Nanobody design against a Clostridium DUF1659 domain-containing protein

This site asks a binder to satisfy two kinds of chemistry at once. The target, a DUF1659 domain-containing protein from Clostridium, presents a largely nonpolar helix face beside a strand and loop bearing lysines, serines and backbone polar groups. The first calls for close packing, the second for hydrogen-bond partners and complementary charge.

Target sequence: MAVTKSIETASLSIEVQSGTDKAGLPVYTKKTFSSVKTDAAAQNVYDVAEAIKGVMEAKTRDYFINESSSLVNA

Starting nanobody (VHH): EVQLLESGGGLVQPGGSLRLSCAASGFTFGFFYSSWVRQAPGKGPEWVSAISDDGGDIDYADSVKGRFTISRDNSKNTLYLQMNSLRAEDTAVYYCAKLSLRGYTVSAYRGQGTLVTVSS

Here is the predicted structure of the unmutated complex.
Amino acid sequence: MAVTKSIETASLSIEVQSGTDKAGLPVYTKKTFSSVKTDAAAQNVYDVAEAIKGVMEAKTRDYFINESSSLVNA
Amino acid sequence: EVQLLESGGGLVQPGGSLRLSCAASGFTFGFFYSSWVRQAPGKGPEWVSAISDDGGDIDYADSVKGRFTISRDNSKNTLYLQMNSLRAEDTAVYYCAKLSLRGYTVSAYRGQGTLVTVSS
């Protein structure tokens, strides 16, 4: 009897500069893009994030892969 | 060859409305990310709005939320931007920009733009 983790969904988030605060420091907002393949290599997801950044013409900070997994006892 | 053609720009008074179109042709694969980007005279590009391939992810720049609506008609391969309550600061050349993914290769496409002028 073993419980395993199975990735069900994945998404990509990009922190995009949305403005500045009162002190003039940048403020970032996460933009999330659904429908990332659960088997995508990290480099391929990074390349997608870079392409989206390029189209947005925006300053960005970090990129994230968000994963949701099920727990199965099989 | 993939081509994107924007249309619908013009001269409009503040408070007016315009609907921009971006017709896509020459492609054999879908786009996972479709967006509008604008560039005002003398300024850098500014992202305006984006919509995912399935229409489930829609986002807007704070400066246009509540006034602009992005949509698409897949049967016509056309992306739209409905612009309401236009202001002088919305004056810009508006470009549609699209991304496709085939295997693990990302390709980016951008049209020639359509000019929107909001002036009294």

At the start, the binder's F32 and Y33 (CDR1), A97, L99, Y104 and V106 (CDR3) and W47 (framework) cover the helix, while D57 and D59 (CDR2) meet target S34 and K31. Below, target residues are always labelled as such, and all others belong to the binder. Each variant is built on the incumbent, the best design so far, and compared with it. All structures and outcomes are computed predictions, not measurements.

1. From what the model says, L99I with A108T likely enhances binding. In CDR3, I99 keeps leucine's contacts with target A51, I52 and V55, while T108 grazes target A51 and V55 where alanine had no steady partner. V106 loses target A51. A closer fit to the helix is plausible, though neither replacement can be credited alone. Both carry forward.

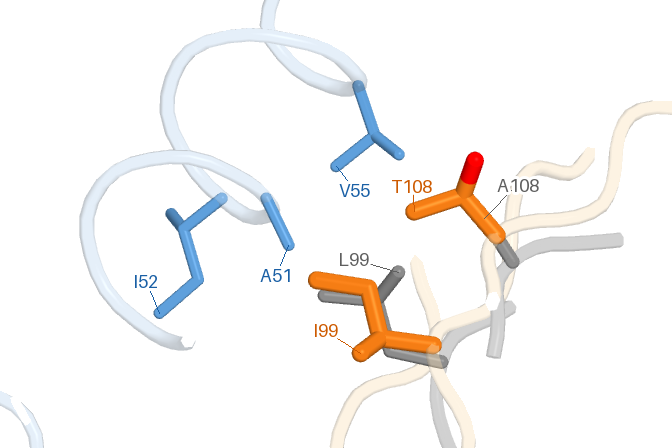
L99I and A108T beside target A51, I52 and V55, with old side chains gray, new ones orange and target residues blue. Only one of the repeated predictions is pictured each time, with dashes for its possible hydrogen bonds; the description keeps to bonds found in a majority of the models.

2. Next is D54G, with predicted affinity maintained. D54 in CDR2 only brushes target S35, and glycine makes no lasting contact. The aspartate side chain seems to contribute little here. The incumbent stays.

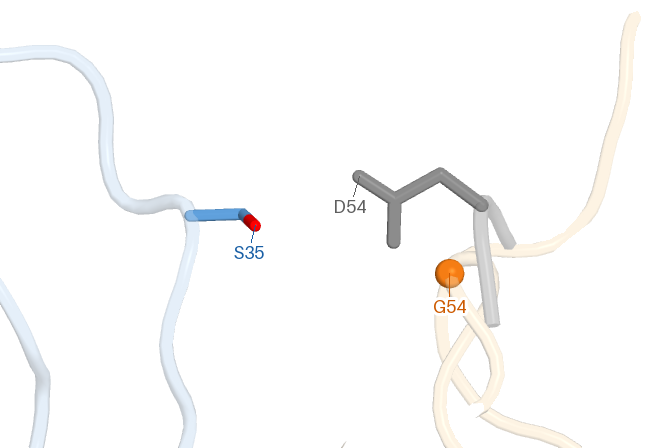
D54G beside target S35.

3. Consider F32I, which is predicted to help binding. In the incumbent, this CDR1 phenylalanine rests against target S35 and V48. Isoleucine keeps only the valine contact, and D57 gains packing against target F33. A smaller, branched side chain may let the neighboring surfaces settle together better. I32 is kept.

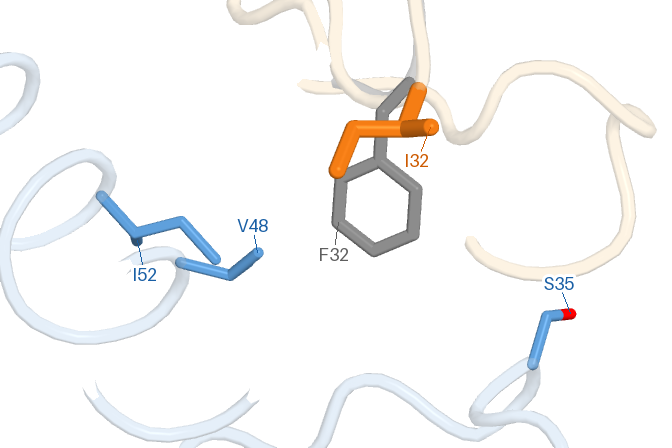
F32I with target S35, V48 and I52.

4. Set against the incumbent, the V106P variant is indistinguishable in modelled binding. Valine in CDR3 contacts target D47 and V48, whereas proline contacts target D47 and A51. Y104 also reaches target A40, and T108 settles onto target A51 and V55. These shifts bring no evident net gain, so V106 stays.

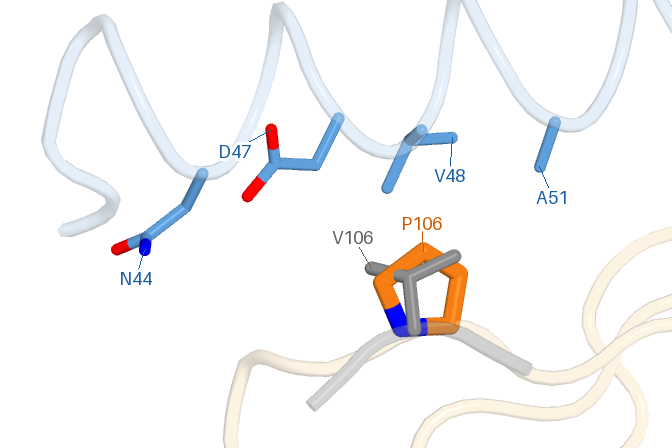
V106P with target N44, D47, V48 and A51.

5. According to the model, D57N likely diminishes binding. D57 in CDR2 hydrogen-bonds to both the backbone and the side chain of target S34. Asparagine still lies against target F33 and S34 but makes neither bond. Because the two side chains are similar in size, the loss points to the carboxylate's role as an acceptor. D57 is retained.

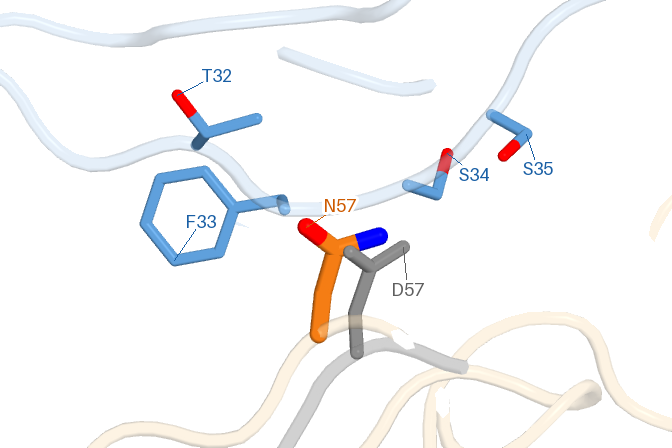
D57N with target T32, F33, S34 and S35.

6. For D57V with I99L, predicted affinity worsens sharply. The model cannot place the binder reliably, so new contacts are unknown. Valine cannot form aspartate's hydrogen bonds to target S34, and leucine changes the shape facing target A51, I52 and V55. The starting design accommodates L99, which casts suspicion on D57V, but the effects are not separated. Neither is kept.

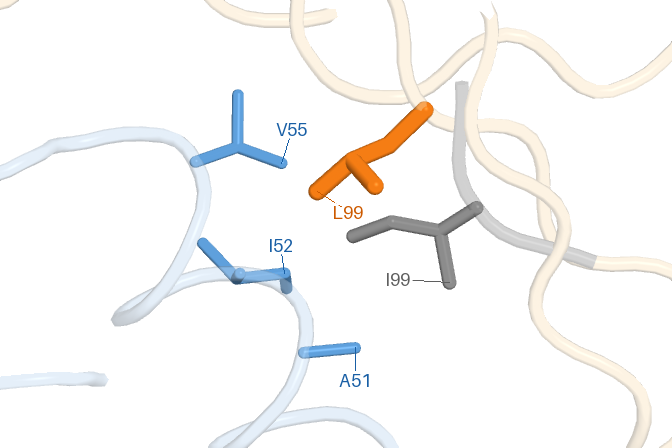
I99L with target A51, I52 and V55.

7. Take D54L, which is not expected to change binding. In the incumbent, D54 now hydrogen-bonds to target S35. Leucine only skims target S34 and S35, and D57 loses its packing against target F33 and S34. As with glycine, removing this aspartate appears to cost little. The incumbent stands.

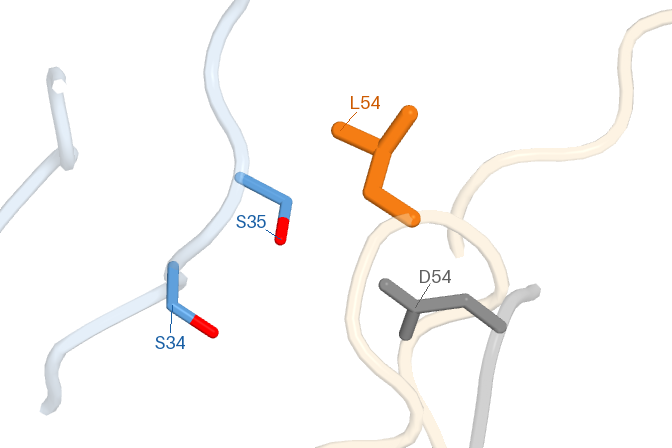
D54L near target S34 and S35, with the old binder laid onto the new pose.

8. Compared with the incumbent, the D57Q variant has inferior predicted binding. Glutamine lies against target T32 and F33 and gives up both hydrogen bonds to target S34. D54 picks up a bond to that serine, apparently without compensating. A longer neutral amide thus seems no substitute for the carboxylate either, and D57 stays.

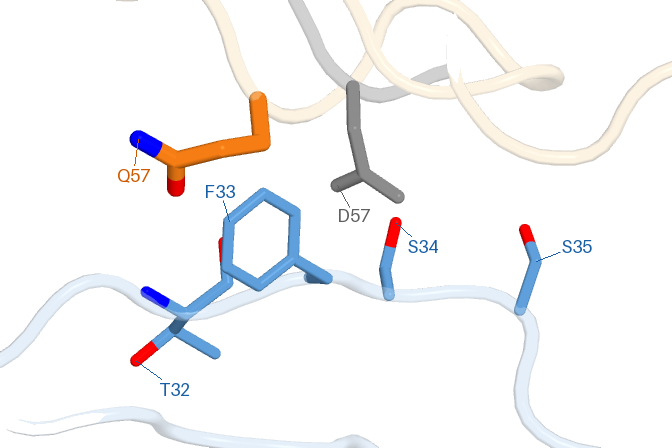
D57Q with target T32, F33, S34 and S35.

9. The model suggests that A97V weakens binding. At the base of CDR3, alanine and valine both touch target V55, so the contacts alone do not explain the drop. There may be too little room for a branched side chain. A97 is retained.

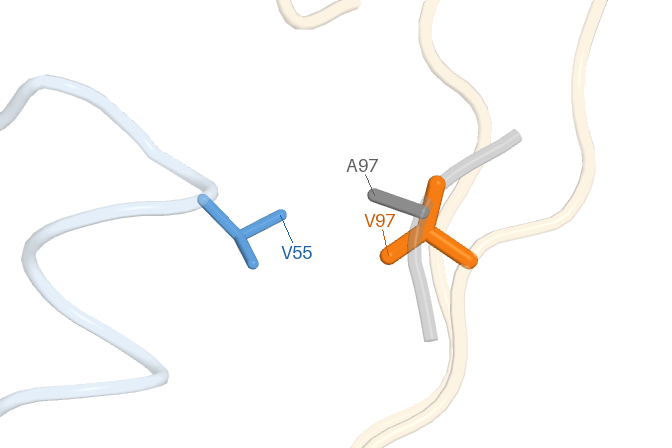
A97V beside target V55.

10. With Y33R and V106A, computed affinity is much worse, and no dependable complex emerges. In the incumbent, Y33 in CDR1 contacts target I52, and V106 contacts target D47 and V48. Arginine would bring charge onto a nonpolar patch, and alanine would cover less of the helix. Either could be responsible, and both are dropped.

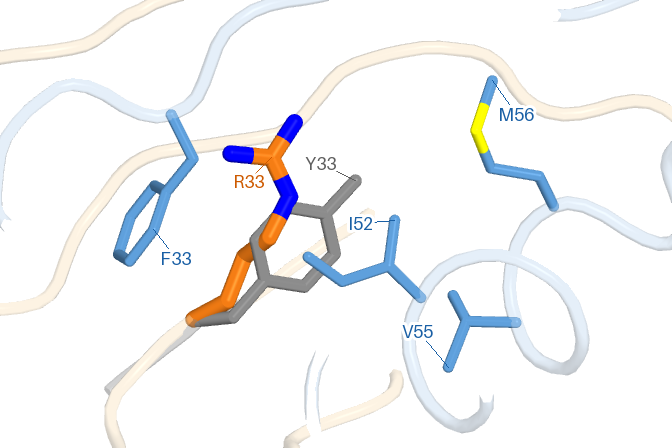
Y33R with target F33, I52, V55 and M56, the variant laid onto the earlier design's pose.

11. Now consider S52E with D54L, a pair predicted to help binding. S52 in CDR2 has no steady partner, but glutamate reaches target F33 and hydrogen-bonds to the backbone of target S34. D57 gives up that backbone bond and its packing on both residues. L54 rests against target S35 and bonds to it through its own backbone, replacing the bond from D54. Since D54L alone is neutral in variant 7, the gain probably comes from E52, perhaps aided by the leucine. Both carry forward.

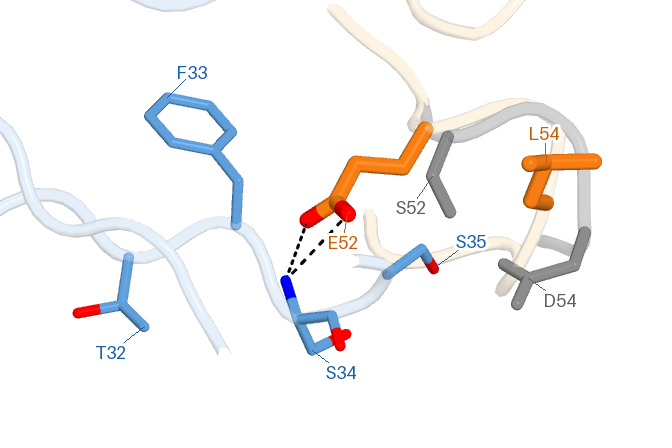
S52E and D54L with target T32, F33, S34 and S35.

12. Against the new incumbent, the L54Y variant shows about the same modelled binding. Tyrosine keeps the backbone hydrogen bond to target S35 but loses leucine's packing, while E52 gains a bond to that serine. A backbone bond needs no particular side chain, which may help explain the tolerance. L54 stays.

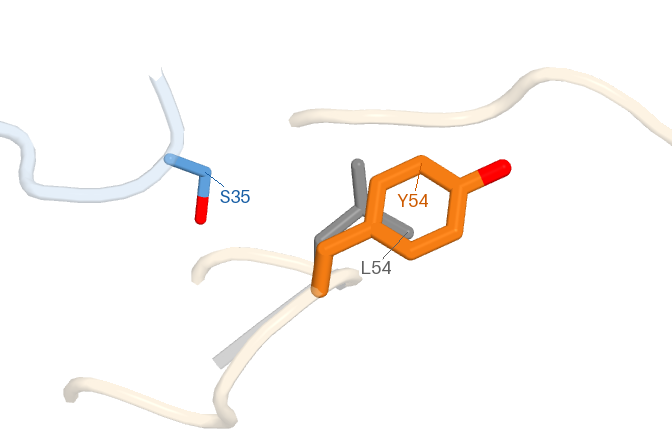
L54Y beside target S35.

13. From what the model says, E52S with V106A likely diminishes binding greatly. Serine loses the bond to the target S34 backbone and scarcely reaches target F33. Alanine trades valine's packing on target D47 and V48 for glancing contact with target D47 and A51. E52S alone would recreate variant 7, so the size of the fall suggests that V106A adds a cost. Neither is kept.

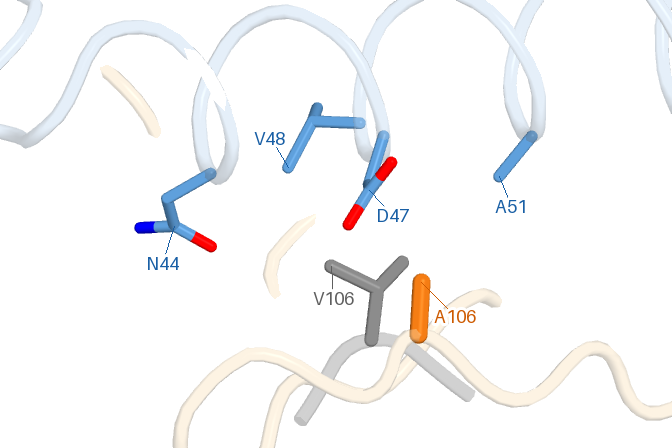
V106A with target N44, D47, V48 and A51.

14. Next is Y33E, and predicted affinity falls steeply. Tyrosine lies across target F33, I52 and V55, whereas the glutamate variant has no trustworthy placement. Exchanging an aromatic ring for a carboxylate probably both removes packing and buries a charge. Together with variant 10, this suggests that neither sign of charge suits the patch. Y33 remains.

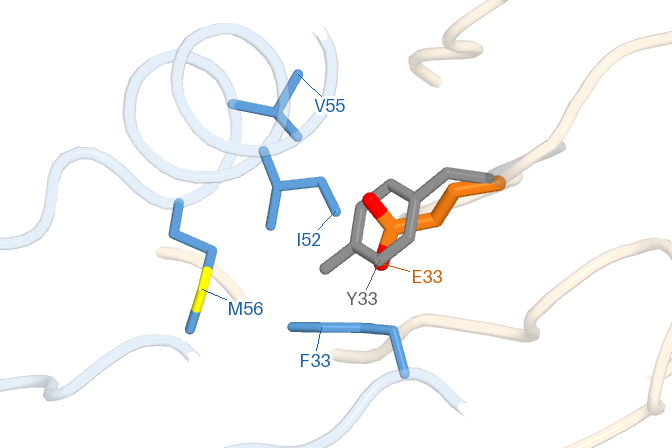
Y33E with target F33, I52, V55 and M56, the variant laid onto the earlier design's pose.

15. Take I99M, which is expected to hurt binding badly. Isoleucine fits against target A51, I52 and V55, but with methionine the model finds no convincing arrangement. Nonpolar character is apparently not enough: the position accommodates branched isoleucine and leucine, and a longer, flexible chain may fit poorly. I99 stays.

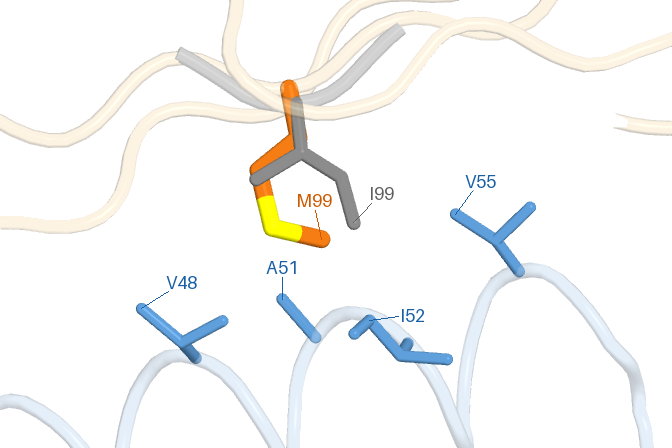
I99M with target V48, A51, I52 and V55, the variant laid onto the earlier design's pose.

16. Set beside the incumbent, the D59R variant is far inferior in predicted binding. D59 in CDR2 forms a salt bridge with target K31. With arginine the binder cannot be positioned confidently, plausibly because attraction gives way to repulsion between positive charges. D59 is retained.

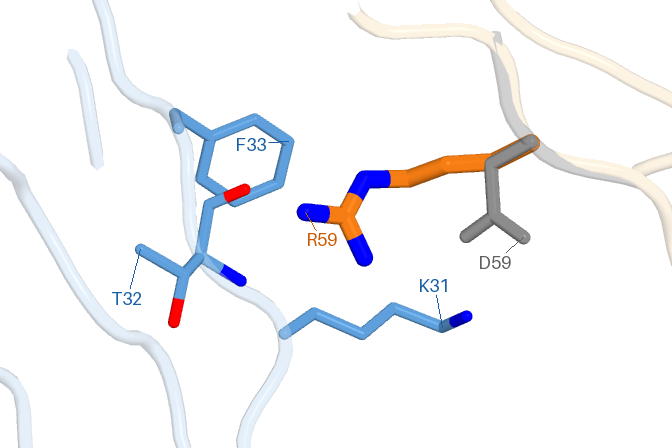
D59R with target K31, T32 and F33, the variant laid onto the earlier design's pose.

17. The model indicates that E52N with T105K likely weakens binding. Asparagine preserves glutamate's contact with target F33 and its bond to the target S34 backbone. Position 105 in CDR3 has no steady partner as threonine or lysine. The contacts leave the result unexplained, although both replacements make the binder more positive at a site containing lysines. Neither is adopted.

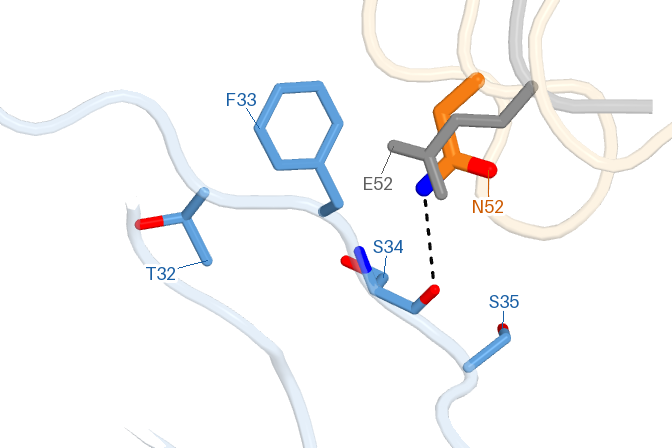
E52N with target T32, F33, S34 and S35.

18. For A97Q with L101F, both in CDR3, computed affinity worsens. Glutamine still touches target V55, and phenylalanine leans on target N44, which leucine only grazes. E52 gains a hydrogen bond to target S35, but Y104 loses its backbone bond to target N44. Crowding at 97 would agree with variant 9, though the new ring could also disturb the loop. The incumbent stands.

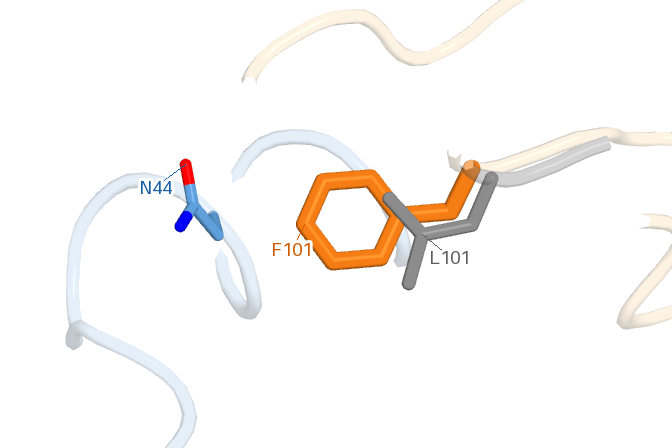
L101F beside target N44.

19. Consider V106P on the present incumbent, where it is predicted to help binding. Proline keeps valine's contacts with target D47 and V48 and adds target A51. The G103 backbone now bonds to target K37, while Y104 lies against that lysine and hydrogen-bonds to target D39. In exchange, I32 leaves target V48 and Y104 loses its backbone bond to target N44. Proline may hold CDR3 in a shape that reaches the target's loop. The same replacement is neutral in variant 4, so its benefit seems to depend on the intervening CDR2 changes. P106 is kept.

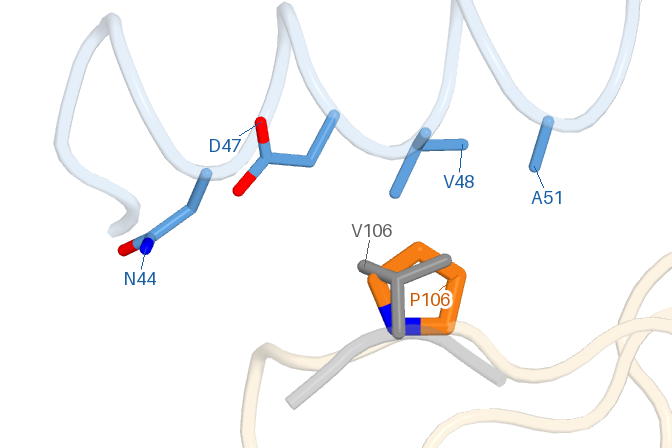
V106P with target N44, D47, V48 and A51.

Variant 19 is the best design overall, carrying F32I, S52E, D54L, L99I, V106P and A108T. Its predicted binding is far better than that of the start, and the modelled interface is of moderate confidence.

Final sequence: EVQLLESGGGLVQPGGSLRLSCAASGFTFGFIYSSWVRQAPGKGPEWVSAIEDLGGDIDYADSVKGRFTISRDNSKNTLYLQMNSLRAEDTAVYYCAKISLRGYTPSTYRGQGTLVTVSS

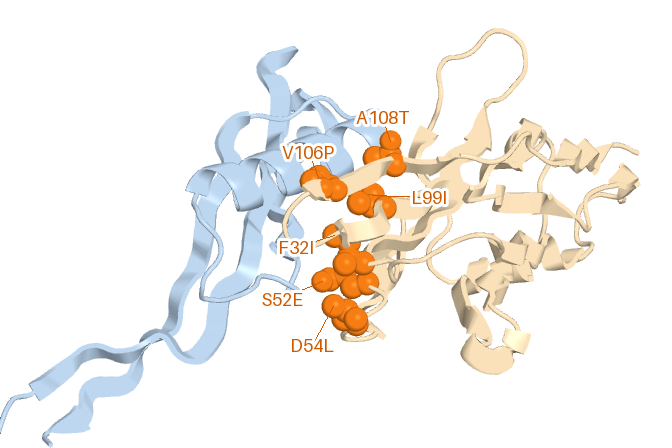
The whole final complex, with the target pale blue, the binder pale orange and side chains that differ from the start as orange spheres.

Over the target's helix, the predictions favor closely fitted, uncharged side chains. These are an aromatic Y33 across target F33, I52 and V55, a branched I99 against target A51, I52 and V55, and a small A97 beside target V55. Isoleucine is preferred to phenylalanine at 32. T108 and framework P45 and W47 add packing, though their individual contributions are untested.

Along the target's strand and loop, the predictions favor acidic CDR2 residues: D59 paired with target K31, and E52 and D57 hydrogen-bonded to target S34. Position 54 tolerates very different side chains. With E52 and L54 present, proline is favored at 106, accompanied by G103 and Y104 bonds to target K37 and D39.

The predictions argue against charge at 33, neutral amides at 57, positive charge at 59, extra bulk at 97 and methionine at 99. On the less direct evidence of paired replacements, they also advise against removing the carboxylate at 52 or shrinking 106 to alanine.